Client: My target is the germination protease from Aureimonas: MSRYRIETGTVEGQDWVPGPFHDAINALNDHDAVQAVRETLSQSGFADGWGDHARVLDPERREIARVPLDRSFWEH

My starting nanobody is: QLQLVESGGGLVQAGGSMRLSCAASGSVDSIFEGWHRQAPGKQRELVAAIVREKPYYDDSVKGRFTISRDNTKNTVYLQMNSLKVEDTAVYYCARRLQSNPREFYWGQGTQVTVSS

Structure prediction before any mutation:
Amino acid sequence: MSRYRIETGTVEGQDWVPGPFHDAINALNDHDAVQAVRETLSQSGFADGWGDHARVLDPERREIARVPLDRSFWEH
Amino acid sequence: QLQLVESGGGLVQAGGSMRLSCAASGSVDSIFEGWHRQAPGKQRELVAAIVREKPYYDDSVKGRFTISRDNTKNTVYLQMNSLKVEDTAVYYCARRLQSNPREFYWGQGTQVTVSS
Repeated sequence: MSRYRIETGTVEGQDWVPGPFHDAINALNDHDAVQAVRETLSQSGFADGWGDHARVLDPERREIARVPLDRSFWEH
Repeated sequence: QLQLVESGGGLVQAGGSMRLSCAASGSVDSIFEGWHRQAPGKQRELVAAIVREKPYYDDSVKGRFTISRDNTKNTVYLQMNSLKVEDTAVYYCARRLQSNPREFYWGQGTQVTVSS
């Protein structure tokens, strides 16, 4: 298992503007880490002021995914 | 449209205190009110925020900085105590509004310099 970081924030053009929420999770691989985002945010009490996107950073702090937190994201 | 005006920055010795203010012009229905900072050559980072009346702090400032809001003045404050040289940066206030939640509104930035 590897330790991943989930962050919320806002996208301005190409720039990431950090929001207030971050958390660490353990996952077997990048795919599982990305699949954990919705439940992680839901369990943490997501608020719309946290941001309009989430991103996942791998253990080397590289961004491996960036997902919009729109209606489609929440309606899995 | 919404304007944010920062004040209170300047030069301070390590261990000192400073209060930043961010006044908003106009009526606002904010979902995010906060402070970011950017040091030369570094990425902009969140320092503190109020989201739906809950305060959040970066770990590096917890216990030293306090964010607060005066609703009668439509002003957000950042009280900074026990300042360190590492706190040196341009501080930007920011808001997101419920009426236009995809857009960040930024202040002009105010320099905070902490000397040893």

How does it sit?

Consultant: All structures and outcomes here are computed predictions rather than measurements. Numbering is sequential along each chain.

The binder's CDR loops gather around target Asp48, Gly49 and Trp50. Binder Ile31, Phe32 and Val51 rest against that glycine, Arg52 forms a salt bridge with the aspartate, and Arg96 and Tyr56 add hydrogen bonds. Binder Phe104 and framework residues His36, Leu46 and Trp106 cover a patch including target Thr10, Glu12, Val17 and Pro20.

Client: In the first round, does changing binder Glu33 to Met and Phe104 to Pro make binding worse?

Consultant: Yes, it is predicted to be far worse. Glu33 has no steady contact, but Phe104 lies against target Thr10 and Val17, and the variant cannot be placed reliably. Proline may distort CDR3, though either change could contribute.

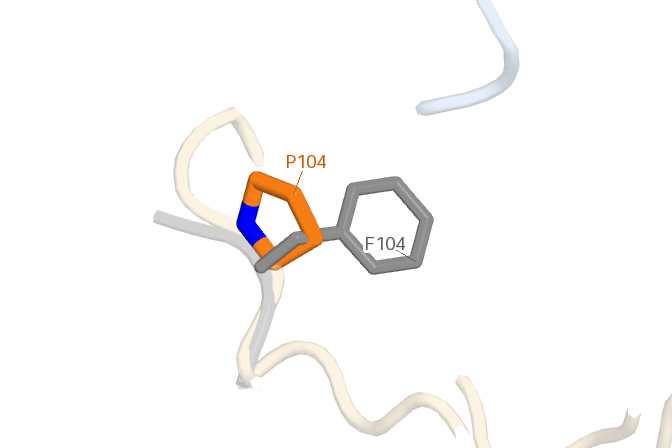
Phe104 to Pro, with the old binder overlaid on the new pose, old side chain gray and new orange; target residues, otherwise blue, are too distant to draw. Only one of the repeated predictions is pictured each time, with dashes for its possible hydrogen bonds; some don't hold up in repeat predictions, and the text doesn't count them.

Client: What does Phe32 to Leu do to affinity?

Consultant: It lowers predicted affinity. The CDR1 ring rests on target Gly49, whereas leucine leaves the pose uncertain. A flat ring probably covers glycine's exposed backbone better than a branched chain.

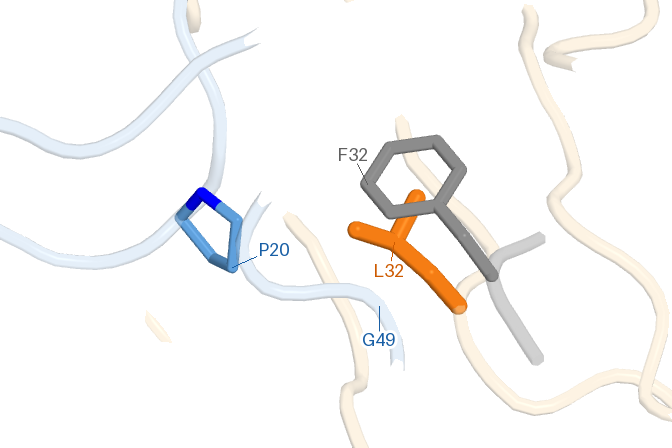
Phe32 to Leu, beside target Pro20 and Gly49.

Client: Consider Arg52 to Asp with Gln98 to Arg. Is binding raised, lowered or preserved?

Consultant: Raised, in the prediction, so this becomes the incumbent, the design to beat. Binder position 52 gives up its salt bridge to target Asp48 and merely grazes Ala47, while binder Tyr56 stops packing against target Trp50. Position 98 has no steady contact either way. These contacts do not explain the gain.

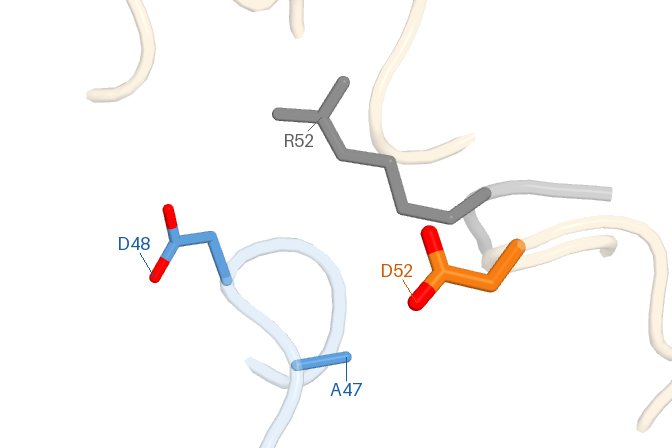
Arg52 to Asp, beside target Ala47 and Asp48.

Client: Would Arg96 to Ile with Phe104 to His outcompete the incumbent?

Consultant: No, it is expected to lose heavily. Arg96 hydrogen-bonds to target Asp48's backbone and leans on Gly51; Phe104 covers target Thr10 and Val17. No dependable pose remains. Isoleucine's side chain cannot donate that bond, but histidine may share the blame.

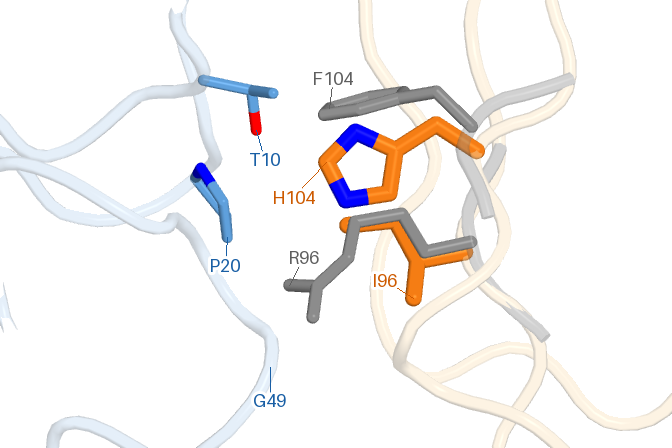
Arg96 to Ile and Phe104 to His, overlaid on the new pose near target Thr10, Pro20 and Gly49.

Client: Does Asp52 to Gly make a weaker or stronger partner?

Consultant: Much weaker, as modelled. Aspartate only brushes target Ala47, yet glycine leaves the placement doubtful. Its flexibility may loosen CDR2, which also carries Val51 and Tyr56.

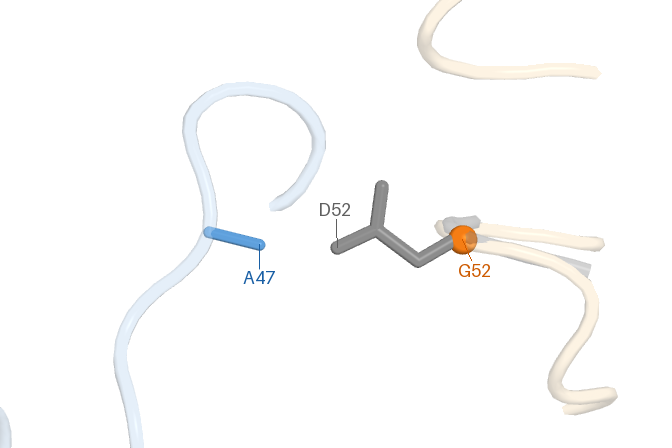
Asp52 to Gly, beside target Ala47.

Client: Is Tyr56 to Asn with Phe104 to Gly worse than the incumbent?

Consultant: Yes, predicted binding is far worse. Tyr56 meets target Pro20 and hydrogen-bonds to Trp50, while Phe104 covers target Thr10 and Val17. Removing both rings probably strips away too much surface, and no clear pose emerges.

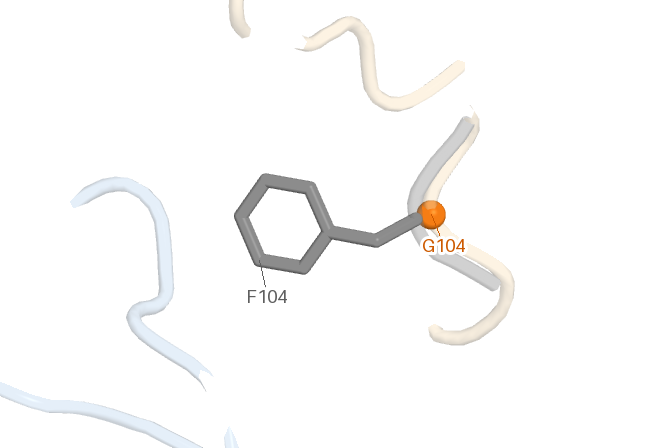
Phe104 to Gly, overlaid on the new pose, with no target residue close enough to draw.

Client: What do Arg96 to Lys and Phe104 to Asn do to affinity?

Consultant: They raise predicted affinity, and both carry forward. Lys96 hydrogen-bonds to target Thr10 instead of Asp48's backbone. Asn104 trades the ring's packing for a hydrogen bond to target Glu12. This polar stretch of strand seems to welcome hydrogen-bond donors, though this round cannot apportion credit.

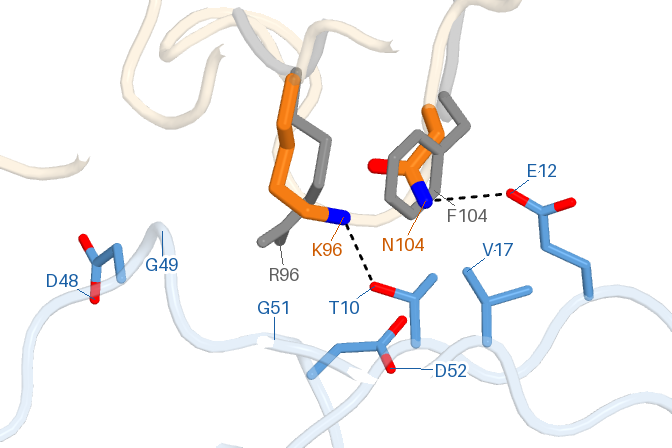
Arg96 to Lys and Phe104 to Asn, with target residues including Thr10, Glu12, Val17 and Asp48.

Client: Consider Phe32 to Leu with Lys96 to Tyr. Does binding rise, fall or hold?

Consultant: Computed binding falls sharply. The incumbent's Phe32 touches target Pro20 and Gly49, and its Lys96 bonds to target Thr10; the variant has no trustworthy pose. Leucine is already unfavorable alone, and a rigid, uncharged tyrosine may compound that.

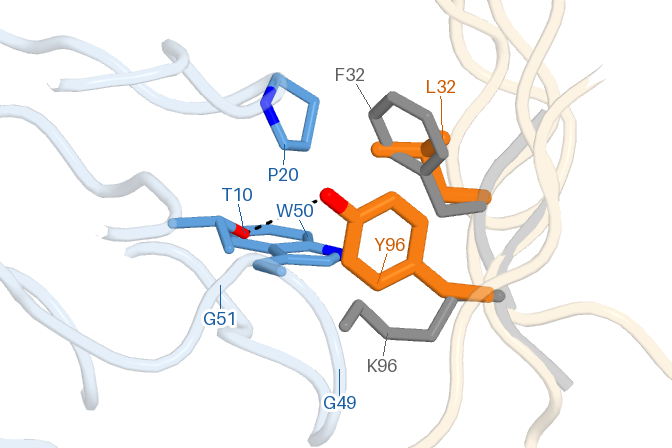
Lys96 to Tyr and Phe32 to Leu, overlaid on the new pose near target Thr10, Pro20 and Gly49.

Client: Would Tyr56 to Asn alone outcompete the incumbent?

Consultant: No, it is predicted to lose by a wide margin, with its placement unresolved. Asparagine can hydrogen-bond, but is probably too short to reach target Trp50 while covering Pro20 as tyrosine does.

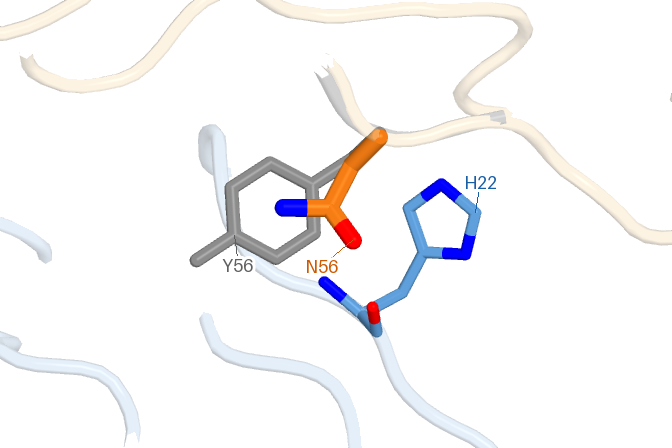
Tyr56 to Asn, overlaid on the new pose near target His22.

Client: Is Ile31 to Leu with Asn104 to Arg a weaker or stronger partner?

Consultant: Far weaker, the prediction suggests. Ile31 nestles against target Asp48 and Gly49, Asn104 bonds to target Glu12, and replacing both leaves no convincing pose. Arginine complements glutamate's charge but may be too long; leucine's different branching could also matter.

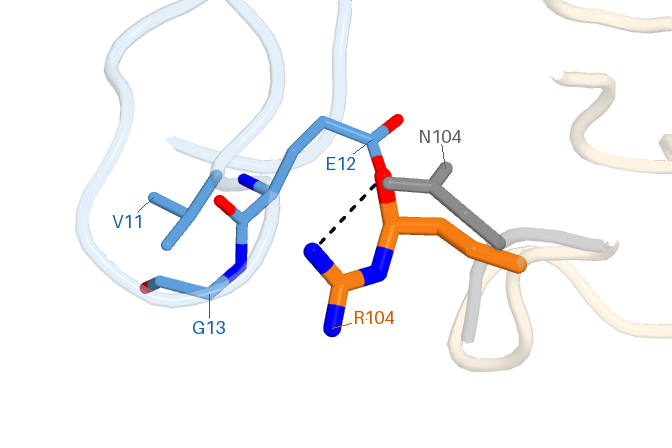
Asn104 to Arg, overlaid on the new pose near target Val11, Glu12 and Gly13.

Client: Is Phe32 to Ala with Val51 to Thr worse at binding?

Consultant: Yes, far worse as computed, and the pose is uncertain. Both original residues cover target Gly49, with Phe32 also reaching target Pro20. Losing the ring and adding a hydroxyl plausibly spoils this nonpolar cover.

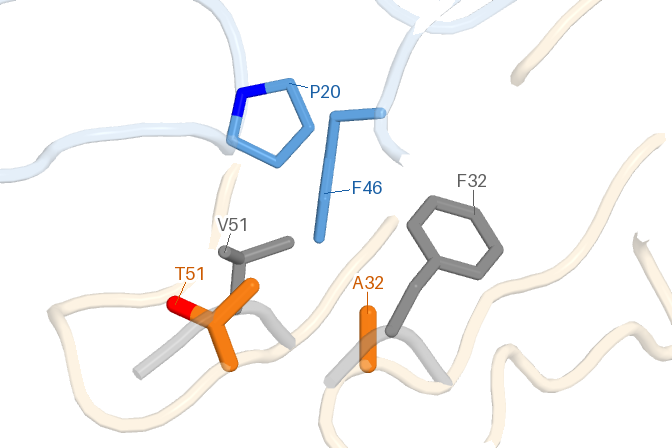
Val51 to Thr and Phe32 to Ala, overlaid on the new pose near target Pro20 and Phe46.

Client: What does Lys96 to Arg do to affinity?

Consultant: It raises predicted affinity and joins the incumbent. Where lysine bonds to target Thr10, arginine lies against it and bonds to Gly49's backbone, perhaps thanks to its longer reach. Binder Asn104 now bonds to both target Thr10 and Glu12. With Arg96 restored, Phe104 to Asn alone separates this design from the third round's, so asparagine earns credit of its own.

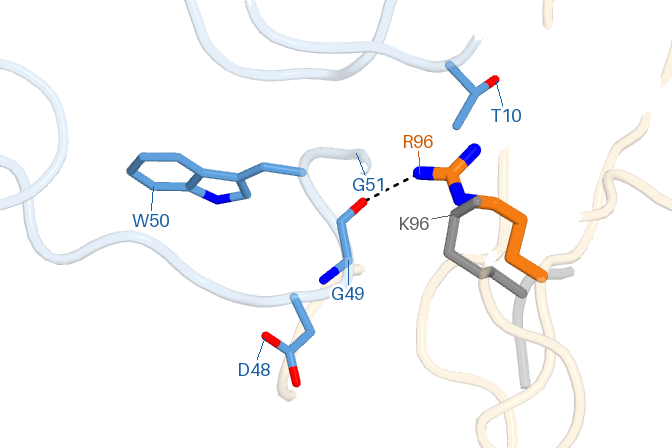
Lys96 to Arg, beside target Thr10 and Asp48 through Gly51.

Client: Consider Ile31 to Glu with Arg102 to Lys. Is binding raised, lowered or preserved?

Consultant: Greatly lowered, as modelled. Glu31 loses isoleucine's contacts with target Asp48 and Gly49, and Lys102 loses arginine's faint touch on target Asp52. Repulsion between the new glutamate and target Asp48 is a plausible cause, though the changes are not separated.

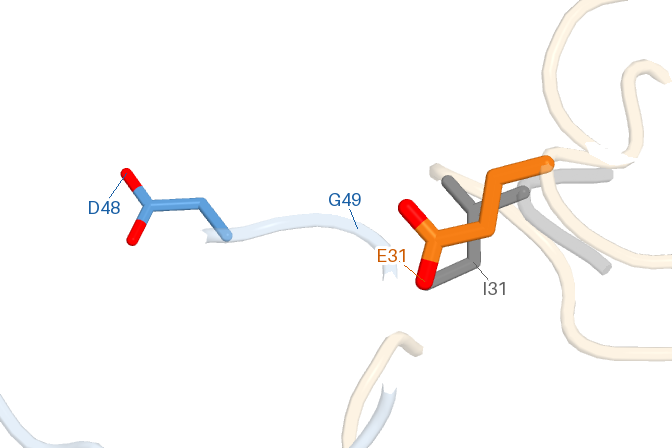
Ile31 to Glu, with target Asp48 and Gly49.

Client: Would Arg96 to Met outcompete the incumbent?

Consultant: No, it is expected to fall far behind, without a reliable pose. Methionine might mimic arginine's packing against target Thr10, but lacks its charge and cannot donate the hydrogen bond to Gly49's backbone. The polar tip therefore seems important.

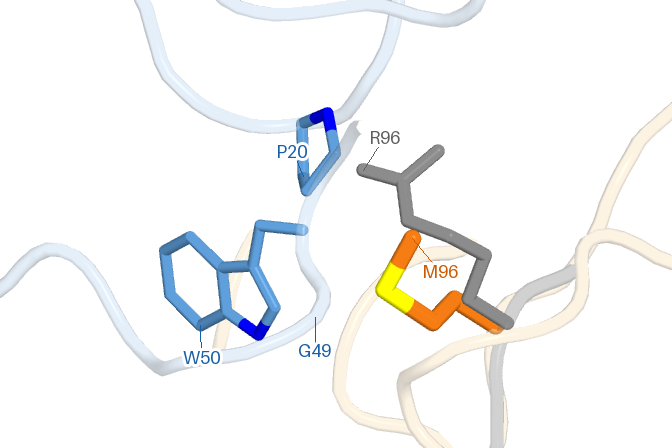
Arg96 to Met, overlaid on the new pose near target Pro20, Gly49 and Trp50.

Client: Does Phe32 to Gln with Arg96 to Trp make a weaker or stronger partner?

Consultant: A much weaker one is predicted, with no settled placement. Polar glutamine probably covers target Pro20 less well than phenylalanine, and bulky tryptophan seems ill shaped to span target Thr10 and Gly49 as arginine does.

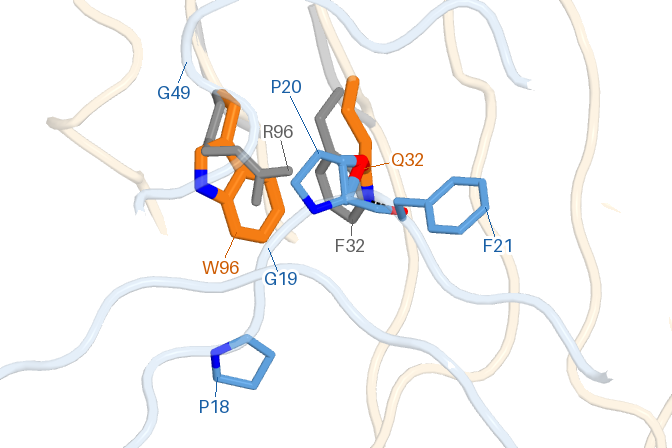
Arg96 to Trp and Phe32 to Gln, overlaid on the new pose near target Pro18 through Phe21 and Gly49.

Client: Is Ile31 to Asn with Val51 to Tyr worse than the incumbent?

Consultant: Yes, modelled binding is far worse and the pose doubtful. Ile31 and Val51 both press against target Gly49. Asparagine offers less nonpolar surface, and tyrosine may overcrowd valine's space.

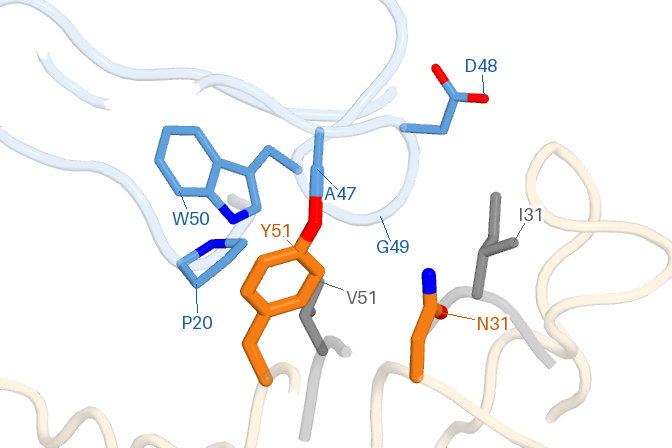
Val51 to Tyr and Ile31 to Asn, beside target Pro20 and Ala47 through Trp50.

Client: What do Glu33 to Met and Asn104 to Phe do to affinity?

Consultant: They lower predicted affinity steeply, leaving no dependable pose. Phenylalanine cannot make asparagine's hydrogen bonds to target Thr10 and Glu12. Binder Glu33 has no steady target contact, but replacing it could matter indirectly.

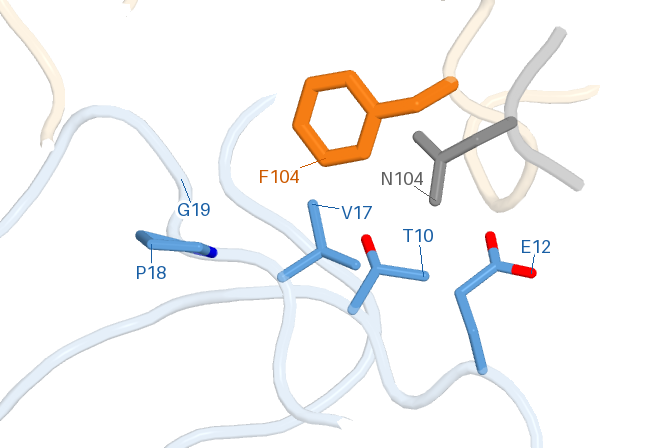
Asn104 to Phe, with target Thr10, Glu12 and Val17 through Gly19.

Client: Consider Phe32 to Leu with Val51 to Ile. Does binding rise, fall or hold?

Consultant: Computed binding falls a long way. The incumbent's Phe32 covers target Pro20 and its Val51 meets target Gly49, but the variant's placement is unclear. Losing the ring probably hurts again, so isoleucine's own effect remains unknown.

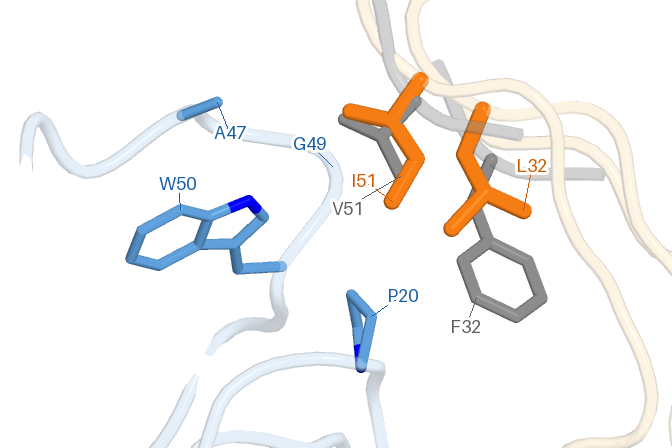
Val51 to Ile and Phe32 to Leu, beside target Pro20, Ala47, Gly49 and Trp50.

Client: Which design is best overall?

Consultant: The twelfth round's, predicted to bind far better than the start, with a confidently modelled interface. It carries Arg52 to Asp, Gln98 to Arg and Phe104 to Asn: QLQLVESGGGLVQAGGSMRLSCAASGSVDSIFEGWHRQAPGKQRELVAAIVDEKPYYDDSVKGRFTISRDNTKNTVYLQMNSLKVEDTAVYYCARRLRSNPRENYWGQGTQVTVSS

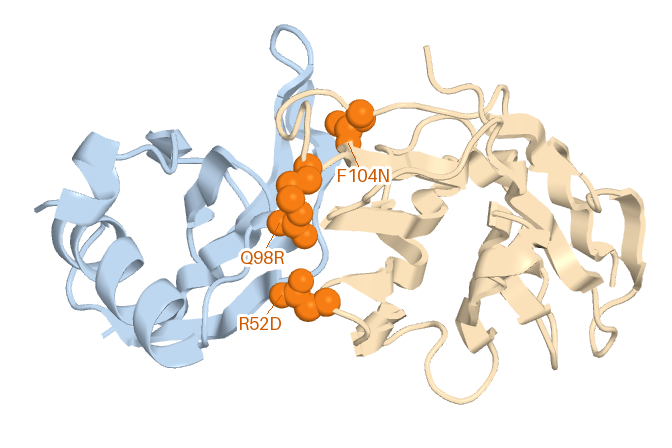
The final complex, target pale blue and binder pale orange, with side chains that differ from the start as orange spheres.

Client: What does this target want from a binder?

Consultant: The predictions favor nonpolar cover over target Gly49 and Pro20, from binder Ile31, Val51 and the rings of Phe32 and Tyr56, the tyrosine also bonding to target Trp50. They favor a long, positive hydrogen-bond donor at binder position 96, preferably arginine, and compact, polar Asn104 facing target Thr10 and Glu12. Binder His36, Leu46 and Trp106 complete the interface but go untested, while binder Asp52 and Arg98 help as a pair for unclear reasons.

The clearest things to avoid are losing the ring at 32 or 56, glycine at 52, and an uncharged side chain at 96. Polar residues at 31 and replacements at 51 also look risky, though they appear only alongside other changes.